Biochemist: The target is a universal stress protein family member from Staphylococcus: MYNNILLAYDFDNSFTNVPKEIESLAAGRDNVTVTLYNVISEAELQSSVRYNNKHLEDIAEEKEHQLHPFIEELEATGVSVNVKFSSGPIKQTLLKELKDSAYDIIVMSNKRDKANLGNVLGNVTHKIANSAEIPVLIIK

The starting antibody Fv, numbered sequentially along each chain, is: VH: QVQLVQSGAEVKKPGASVKVSCKAFGYIPPNSLAHWVRQAPGQGLEWVGWISMKYDLIRYAQKFQGRVTMTRDTSISTAYMELSRLRSDDTAVYYCARTNPDYGTWALFYWGQGTMVTVSS VL: DIQMTQSPSSVSASVGDRVTIACQASQSIRSNLNWYQQRPGKAPQLLIYKASTLHSGVPSRFSGSGSGTDFTLTINSLQPEDFATYYCQQSFSESSTFGGGTKLEIK

The two are predicted to dock like this:
């Protein structure tokens, strides 16, 4: 029973198919929570500070604002959505989140915004699929 | 107005841990950061780290990395700082302080009364 | 980390005097410099943020100036309640730092 879902969001992939799959996982239940999770990388932080004089909290606020239409789409499926951010090395930070909190499943997207020859797992997705101790759903 | 109330003084032996709480009363914006700042007797202010109350984002001073854990419970408007493997030179007053981003700055607008932590054999 | 150097470490002055305290950052922090007052046995209190903006309720005899790496706190016409320790703090980077403090003592 997938009641506590970690949705690992990245801004380089398409998540257009994700709300439909979340709705299927929820199966009409009203006790499903999706944690919409993004790791702010050190490179991203350094770039934003250097060029835009942005604090880490500002970056998170901007990202949450960008996510509002997607959050609304998720909420329309009947699930509760929480937004969470972390900062650090993407793979290590994501794996730590999976260990520190009790999630039933992690959902990721591997759908690229641009056409590619062959669909291969990204580096983060591949590491998580091999290392996670809970079910991993990769949406294409 | 805003008031930050910290937990009471602690006396600890070397190697132990201490957890200090900081509860906010009054209105503080949700994107306010909770900072921890310590002051050893007769010494200046030393920044320990901050936690985002809204997003649970965290930064620790390098000196404390691996020994400090900051947490928060938004349902009771409370931030926590836990310091482990205590040494005698951790003896200090530990302050919590809060930002107010409505002022367009990350300055520390609100301060708790401080919590004395004494580490002695 | 951005190092903050305060000078002098202490100063003796009389009521009515003008006092100037300097703070220098090891790299540009633009205007992300804050000043705090700490009276003996009390928590620090915010005086000035963004280098020159007085916090609400702070007397106009306090002023701040500077940008980049060099900053100044000035107290005009010193009052008895101004005898305290003053700290600068940069809030530019994610890892904030304080200056070493300046103790202002009655002469």
């Amino acid at each position: 029973m997938y009641n506590n879902i970690l949705l690992a969001y990245d801004f380089d992939n398409s998540f257009t198919n994700v709300p439909k799959e979340i709705e299927s996982l929820a199966a009409g239940r009203d006790n499903v929570t999706v944690t919409l999770y993004n790791v702010i990388s050190e490179a991203e932080l350094q770039s934003s500070v250097r060029y835009n004089n942005k604090h880490l909290e500002d970056i998170a606020e901007e990202k949450e604002h960008q996510l509002h239409p997607f959050i609304e789409e998720l909420e329309a499926t009947g699930v509760s959505v929480n937004v969470k951010f972390s900062s650090g090395p993407i793979k290590q930070t994501l794996l730590k989140e999976l260990k520190d909190s009790a999630y039933d499943i992690i959902v990721m997207s591997n759908k690229r915004d641009k056409a590619n020859l062959g669909n291969v797992l990204g580096n983060v997705t591949h590491k998580i699929a091999n290392s996670a101790e809970i079910p991993v759903l990769i949406i294409k | 107005q805003v008031q930050l109330v910290q937990s009471g003084a602690e006396v600890k032996k070397p190697g132990a841990s201490v957890k200090v709480s900081c509860k906010a009363f009054g209105y503080i914006p949700p994107n306010s950061l909770a900072h921890w700042v310590r002051q050893a007797p007769g010494q200046g202010l030393e920044w320990v780290g901050w936690i985002s109350m809204k997003y649970d984002l965290i930064r620790y001073a390098q000196k404390f990395q691996g020994r400090v854990t900051m947490t928060r419970d938004t349902s009771i408007s409370t931030a926590y700082m836990e310091l482990s493997r205590l040494r005698s030179d951790d003896t200090a007053v530990y302050y919590c302080a809060r930002t107010n981003p409505d002022y367009g700055t990350w300055a520390l607008f609100y301060w708790g009364q401080g919590t004395m932590v004494t580490v002695s054999s | 980390d951005i190092q903050m150097t305060q000078s002098p470490s202490s100063v003796s002055a009389s009521v009515g005097d003008r006092v100037t305290i300097a703070c220098q950052a090891s790299q540009s922090i633009r205007s992300n410099l804050n000043w705090y007052q700490q009276r003996p046995g009390k928590a620090p209190q915010l005086l000035i943020y963004k280098a020159s903006t007085l916090h609400s309720g702070v007397p106009s005899r306090f002023s701040g100036s500077g940008s980049g790496t060099d900053f100044t706190l000035t107290i005009n016409s010193l009052q008895p309640e101004d005898f305290a320790t003053y700290y600068c703090q940069q809030s530019f980077s994610e890892s904030s730092t304080f200056g070493g403090g300046t103790k202002l003592e009655i002469k």

Structural biologist: All structures and mutation effects here are inferred from computed predictions rather than measured.

Biochemist: How does heavy R59W alter recognition of the target?

Structural biologist: Predicted recognition improves, and the mutation is carried forward. In CDR-H2, Arg59 forms a salt bridge with target Glu42 and a hydrogen bond to Ser87. Tryptophan instead lies against the target's helical Leu45 and Leu56. Covering these hydrophobic side chains is probably worth more than the polar links it gives up.

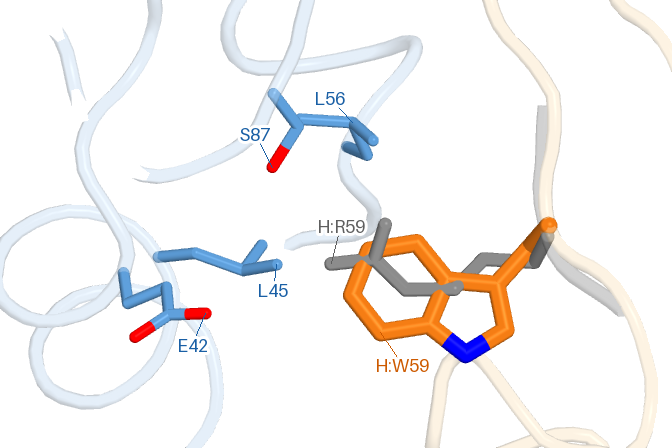
Heavy R59W is shown with the old side chain gray, the new one orange, and target Glu42, Leu45, Leu56 and Ser87 blue. Here and below, any dashes link polar atoms that lie close in one sampled model; the text counts only contacts that most of the models share.

Biochemist: Is heavy L33I + light N32Q tighter or looser than the best design so far?

Structural biologist: Neither; predicted affinity is about the same, so the pair is left out. Isoleucine in CDR-H1 meets target Glu57 as leucine does, while glutamine in CDR-L1 loses asparagine's hydrogen bond to target Asn53. Some packing disappears elsewhere, but the backbones of light Ser91 and Phe92 gain hydrogen bonds to target His55, which may compensate.

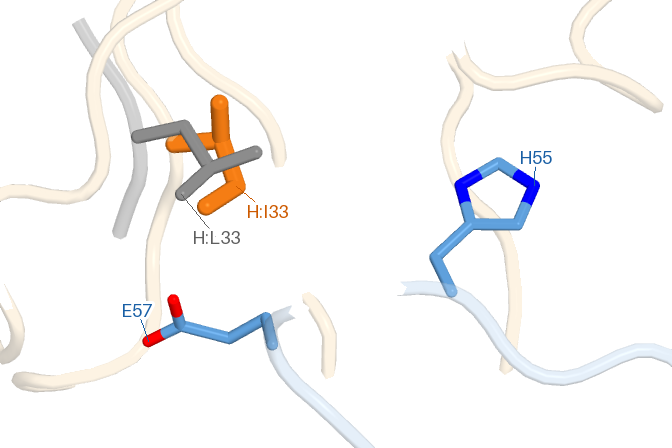
Heavy L33I is shown beside target His55 and Glu57.

Biochemist: Is heavy W106Y expected to increase affinity?

Structural biologist: Yes, an increase is expected, and this candidate becomes the best design so far. Trp106 in CDR-H3 touches target His55, Glu57 and Asp58, hydrogen bonding to the aspartate. Tyrosine keeps that bond and the histidine packing, and adds a hydrogen bond to the target's His55 backbone. The backbone of light Phe92 also bonds to that histidine, though heavy Trp50 loses contact with it. A better polar fit to this target loop may explain the gain.

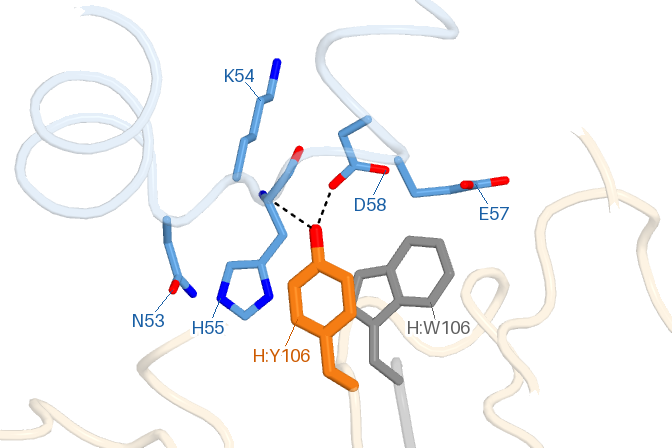
Heavy W106Y is shown with target His55, Glu57 and Asp58.

Biochemist: In which direction does binding move with light R30E + E94Y?

Structural biologist: Sharply downward in the prediction, so both are discarded. Arg30 in CDR-L1 hydrogen bonds to the backbone of target Arg50. Glu94 in CDR-L3 nestles against target Leu45, His55 and Leu56, bonding to His55 and the Leu56 backbone. The candidate cannot be placed reliably on the target, so its contacts are unknown, and the pair alone cannot tell us which mutation is responsible.

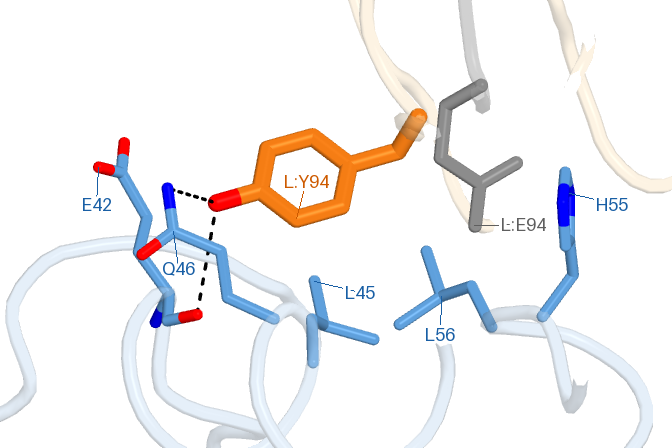
Light E94Y is shown with target Leu45, His55 and Leu56.

Biochemist: Might heavy W50I make this a weaker binder?

Structural biologist: Yes, it is predicted to be weaker, and tryptophan stays. Trp50 in CDR-H2 rests on target Leu56, whereas isoleucine makes no lasting contact, and light Glu94 also loses its packing on target Leu45. The smaller side chain probably leaves this hydrophobic patch less well covered.

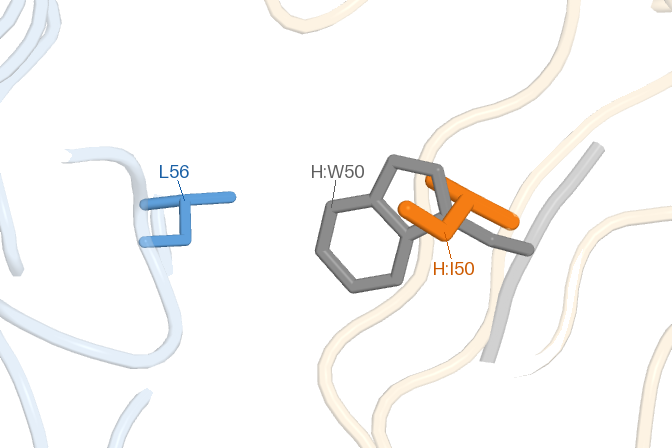
Heavy W50I is shown beside target Leu56.

Biochemist: Does light E94I represent an improvement?

Structural biologist: No, it is a large predicted regression, so glutamate is retained. No trustworthy bound arrangement emerges for this candidate. Isoleucine's side chain cannot reproduce the hydrogen bonds to target His55 and the Leu56 backbone, which suggests that light Glu94 is a polar anchor that hydrophobic bulk cannot replace.

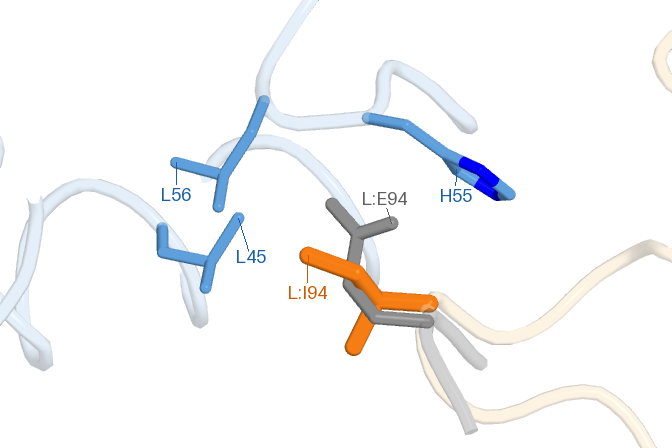
Light E94I is shown with target Leu45, His55 and Leu56.

Biochemist: What does heavy K54R + Y55K do to recognition?

Structural biologist: Predicted recognition worsens greatly, and neither is kept. In CDR-H2, Lys54 forms a salt bridge with target Glu61. Heavy Tyr55 lies along the target helix at Glu57, Ala60, Glu61 and Glu64, hydrogen bonds to Glu64, and reaches Phe85 on a strand. The candidate's placement is too uncertain to read contacts from. Losing the broad aromatic surface is a plausible cause, but the two mutations are not separated.

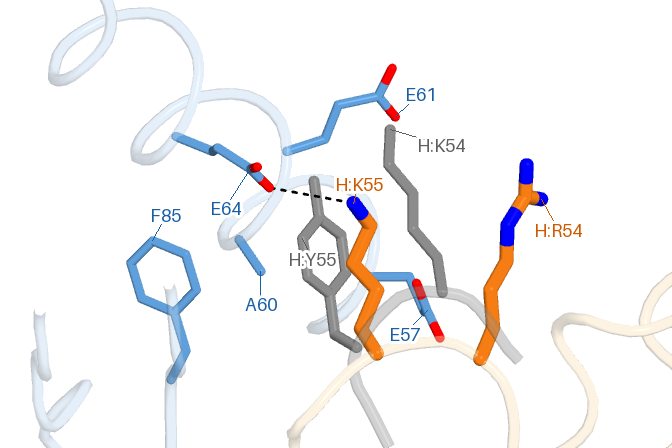
Heavy K54R + Y55K is shown with target Glu57, Ala60, Glu61, Glu64 and Phe85.

Biochemist: Against the best design so far, is heavy Y106N tighter or looser?

Structural biologist: Looser, by prediction, so tyrosine remains. Asparagine only grazes target His55, and the hydrogen bonds to that residue's backbone and to target Asp58 are gone. Although polar, it seems too short to span the gap from CDR-H3.

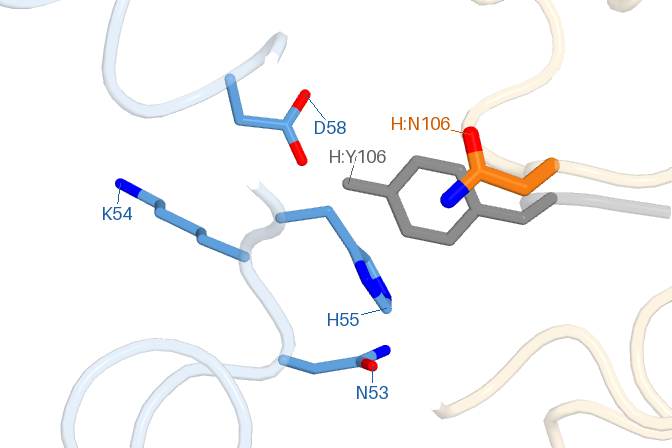
Heavy Y106N is shown with target Asn53, Lys54, His55 and Asp58.

Biochemist: Should we expect heavy Y106F to raise affinity?

Structural biologist: No, a large decrease is expected, and tyrosine again stays. Phenylalanine sits against target His55 and Asp58 but, lacking the hydroxyl, makes neither hydrogen bond. Together with the tryptophan and asparagine results, this suggests that hydrogen bonding matters here. The contacts do not explain why phenylalanine suffers more than asparagine.

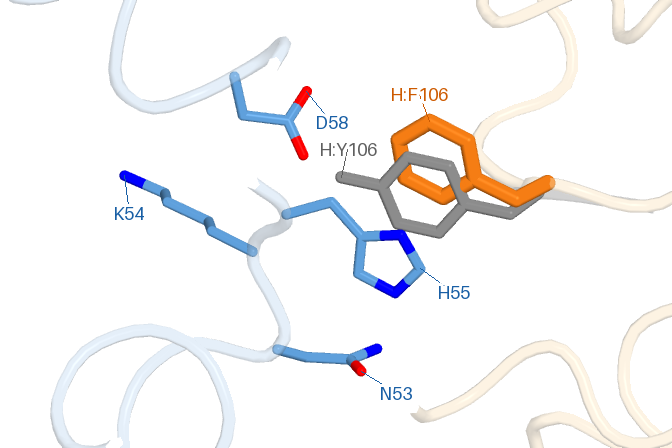
Heavy Y106F is shown with target Asn53, Lys54, His55 and Asp58.

Biochemist: Which way does light R30D shift binding?

Structural biologist: Downward: modelled binding deteriorates, so arginine is kept. Its hydrogen bond to the backbone of target Arg50 disappears, and aspartate finds no stable partner, probably because it is short and cannot donate that bond. Heavy Tyr106 also loses its bond to the backbone of target His55. A new salt bridge from heavy Asp56 to target Lys84 apparently falls short of compensating.

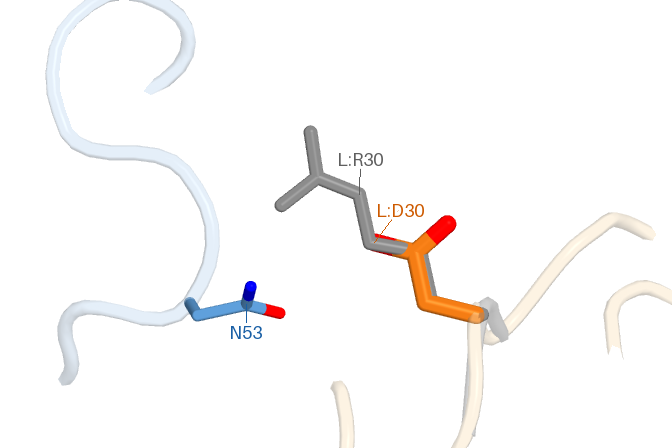
Light R30D is shown near target Asn53, with the old binder overlaid on the new pose.

Biochemist: I wonder whether heavy N31S weakens binding.

Structural biologist: It is predicted to be roughly equivalent, and is not adopted. At this CDR-H1 position, both asparagine and serine touch target Glu57 and hydrogen bond to Glu61. Either small polar side chain seems to suit this acidic helix.

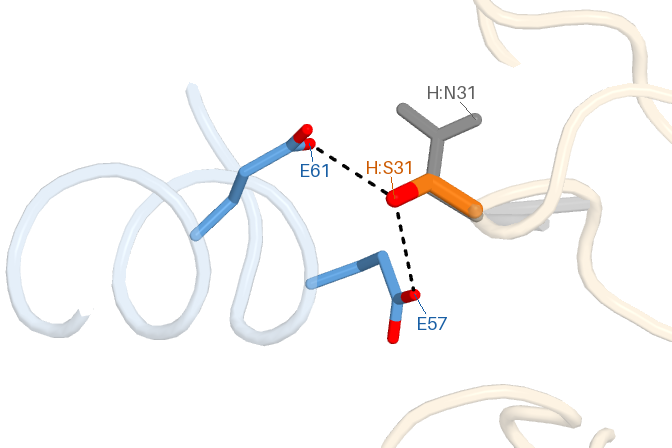
Heavy N31S is shown beside target Glu57 and Glu61.

Biochemist: Is heavy L57F + P101R an improvement?

Structural biologist: Yes, a predicted improvement, and both are carried forward. Phenylalanine in CDR-H2 keeps leucine's contacts with target Leu56, Phe85 and Ser86 and adds Ala60. In CDR-H3, Pro101 has no persistent contact, whereas arginine forms a salt bridge with target Asp58.

Heavy Tyr106 gains packing on that aspartate but loses its bond to the backbone of target His55, while heavy Trp50 and Tyr55 stop packing against target Leu56 and Glu64, respectively. Fuller hydrophobic contact and charge pairing could each help, so neither mutation can claim the credit alone.

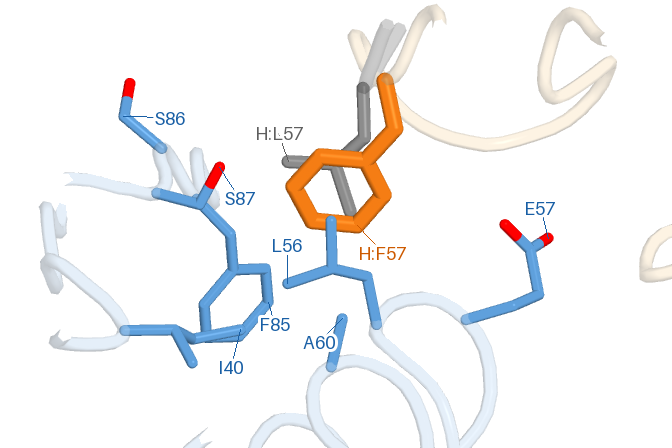
Heavy L57F is shown with target Leu56, Ala60, Phe85 and Ser86.

Biochemist: How does heavy D56E + light S93P affect recognition?

Structural biologist: Predicted recognition becomes much worse, and the pair is dropped. Asp56 in CDR-H2 only brushes target Lys84, and glutamate holds no contact. Ser93 in CDR-L3 skims target His55, while proline presses against target Val49, Lys54 and His55.

Among other shifts, heavy Lys54 switches from target Glu61 to Glu64, heavy Tyr106 loses packing on target Asp58, and light Phe92 loses its backbone bond to target His55. Proline may distort the loop beside light Glu94 despite its added contacts, but its effect is not isolated.

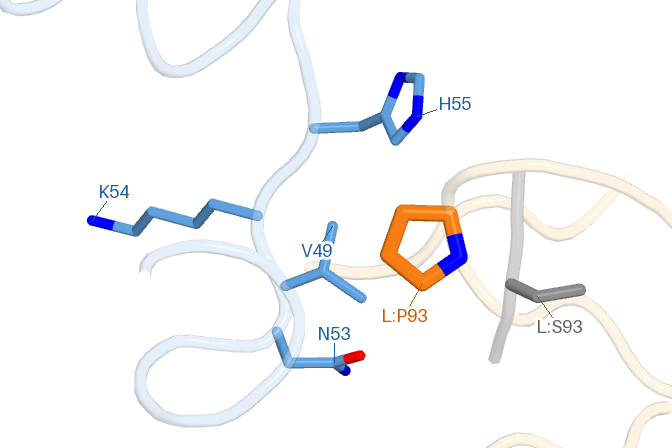
Light S93P is shown with target Val49, Asn53, Lys54 and His55, with the old binder overlaid on the new pose.

Biochemist: Does heavy Y55F bind more tightly or more loosely than the best design so far?

Structural biologist: Neither; computed affinity roughly matches, so tyrosine stays. Phenylalanine preserves the packing on target Glu57, Ala60, Glu61 and Phe85 but loses the hydrogen bonds to Glu64 and the Glu61 backbone. It now rests against target Glu64, which also gains a salt bridge from heavy Lys54. Here the ring appears to matter more than the hydroxyl.

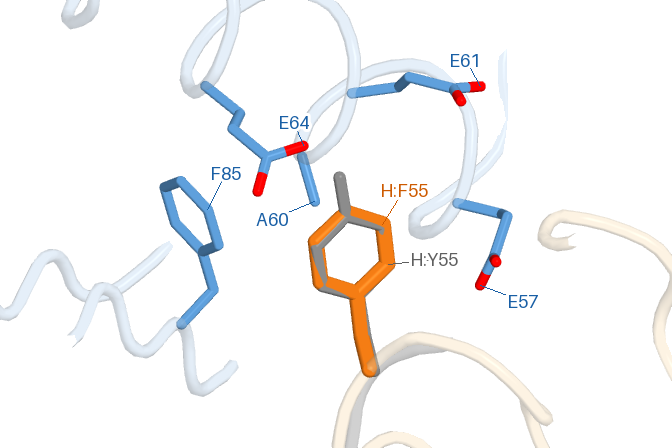
Heavy Y55F is shown with target Glu57, Ala60, Glu61, Glu64 and Phe85.

Biochemist: Is light F92Y expected to increase affinity?

Structural biologist: No, essentially no change is expected, and phenylalanine remains. Both rings in CDR-L3 lean on target Val49, and the hydrogen bond to target His55 comes from the binder's backbone, so the added hydroxyl seems to have little to do.

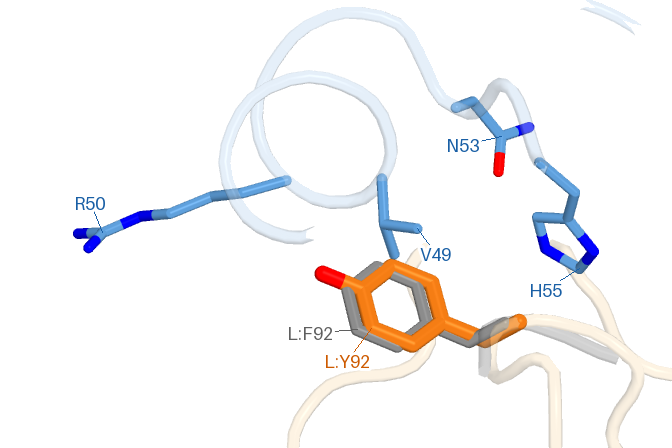
Light F92Y is shown with target Val49, Arg50, Asn53 and His55.

Biochemist: Which design is best overall?

Structural biologist: The one carrying heavy L57F + R59W + P101R + W106Y. It is predicted to bind far better than the start, with a confidently modelled interface. Its sequence is: VH: QVQLVQSGAEVKKPGASVKVSCKAFGYIPPNSLAHWVRQAPGQGLEWVGWISMKYDFIWYAQKFQGRVTMTRDTSISTAYMELSRLRSDDTAVYYCARTNRDYGTYALFYWGQGTMVTVSS VL: DIQMTQSPSSVSASVGDRVTIACQASQSIRSNLNWYQQRPGKAPQLLIYKASTLHSGVPSRFSGSGSGTDFTLTINSLQPEDFATYYCQQSFSESSTFGGGTKLEIK

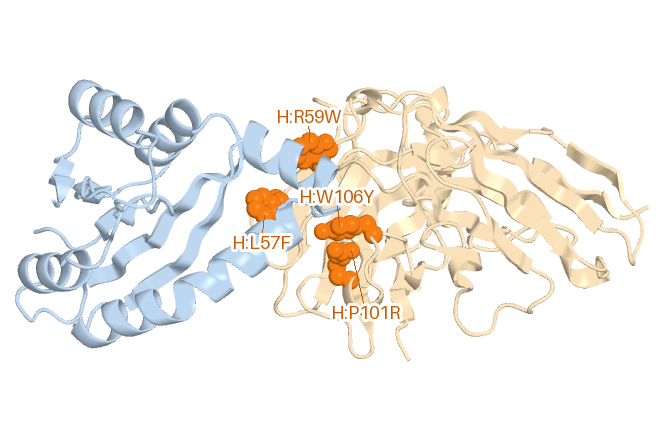
The whole complex is shown with the target pale blue, the binder pale orange, and the side chains changed by heavy L57F + R59W + P101R + W106Y as orange spheres.

Biochemist: What does this target want from a binder?

Structural biologist: The predictions favor well-placed polar partners for the target stretch from His55 to Asp58: glutamate at light 94 and tyrosine, with its hydroxyl, at heavy 106. They favor aromatic cover nearby, with heavy Trp59 on target Leu45 and Leu56, and tyrosine or phenylalanine at heavy 55 along the acidic helix. Heavy Phe57 and Arg101 are favored as a pair, extending the packing and meeting the charge of target Asp58. Light Arg30 supplies a long hydrogen bond donor to the target backbone.

Conservative swaps are tolerated at heavy 31 and light 92. The predictions argue against making light 94 hydrophobic or light 30 acidic, shrinking heavy Trp50 to isoleucine, or removing the hydrogen bonding at heavy 106. Lysine at heavy 55 and proline at light 93 also warrant caution, although each appears only alongside another mutation.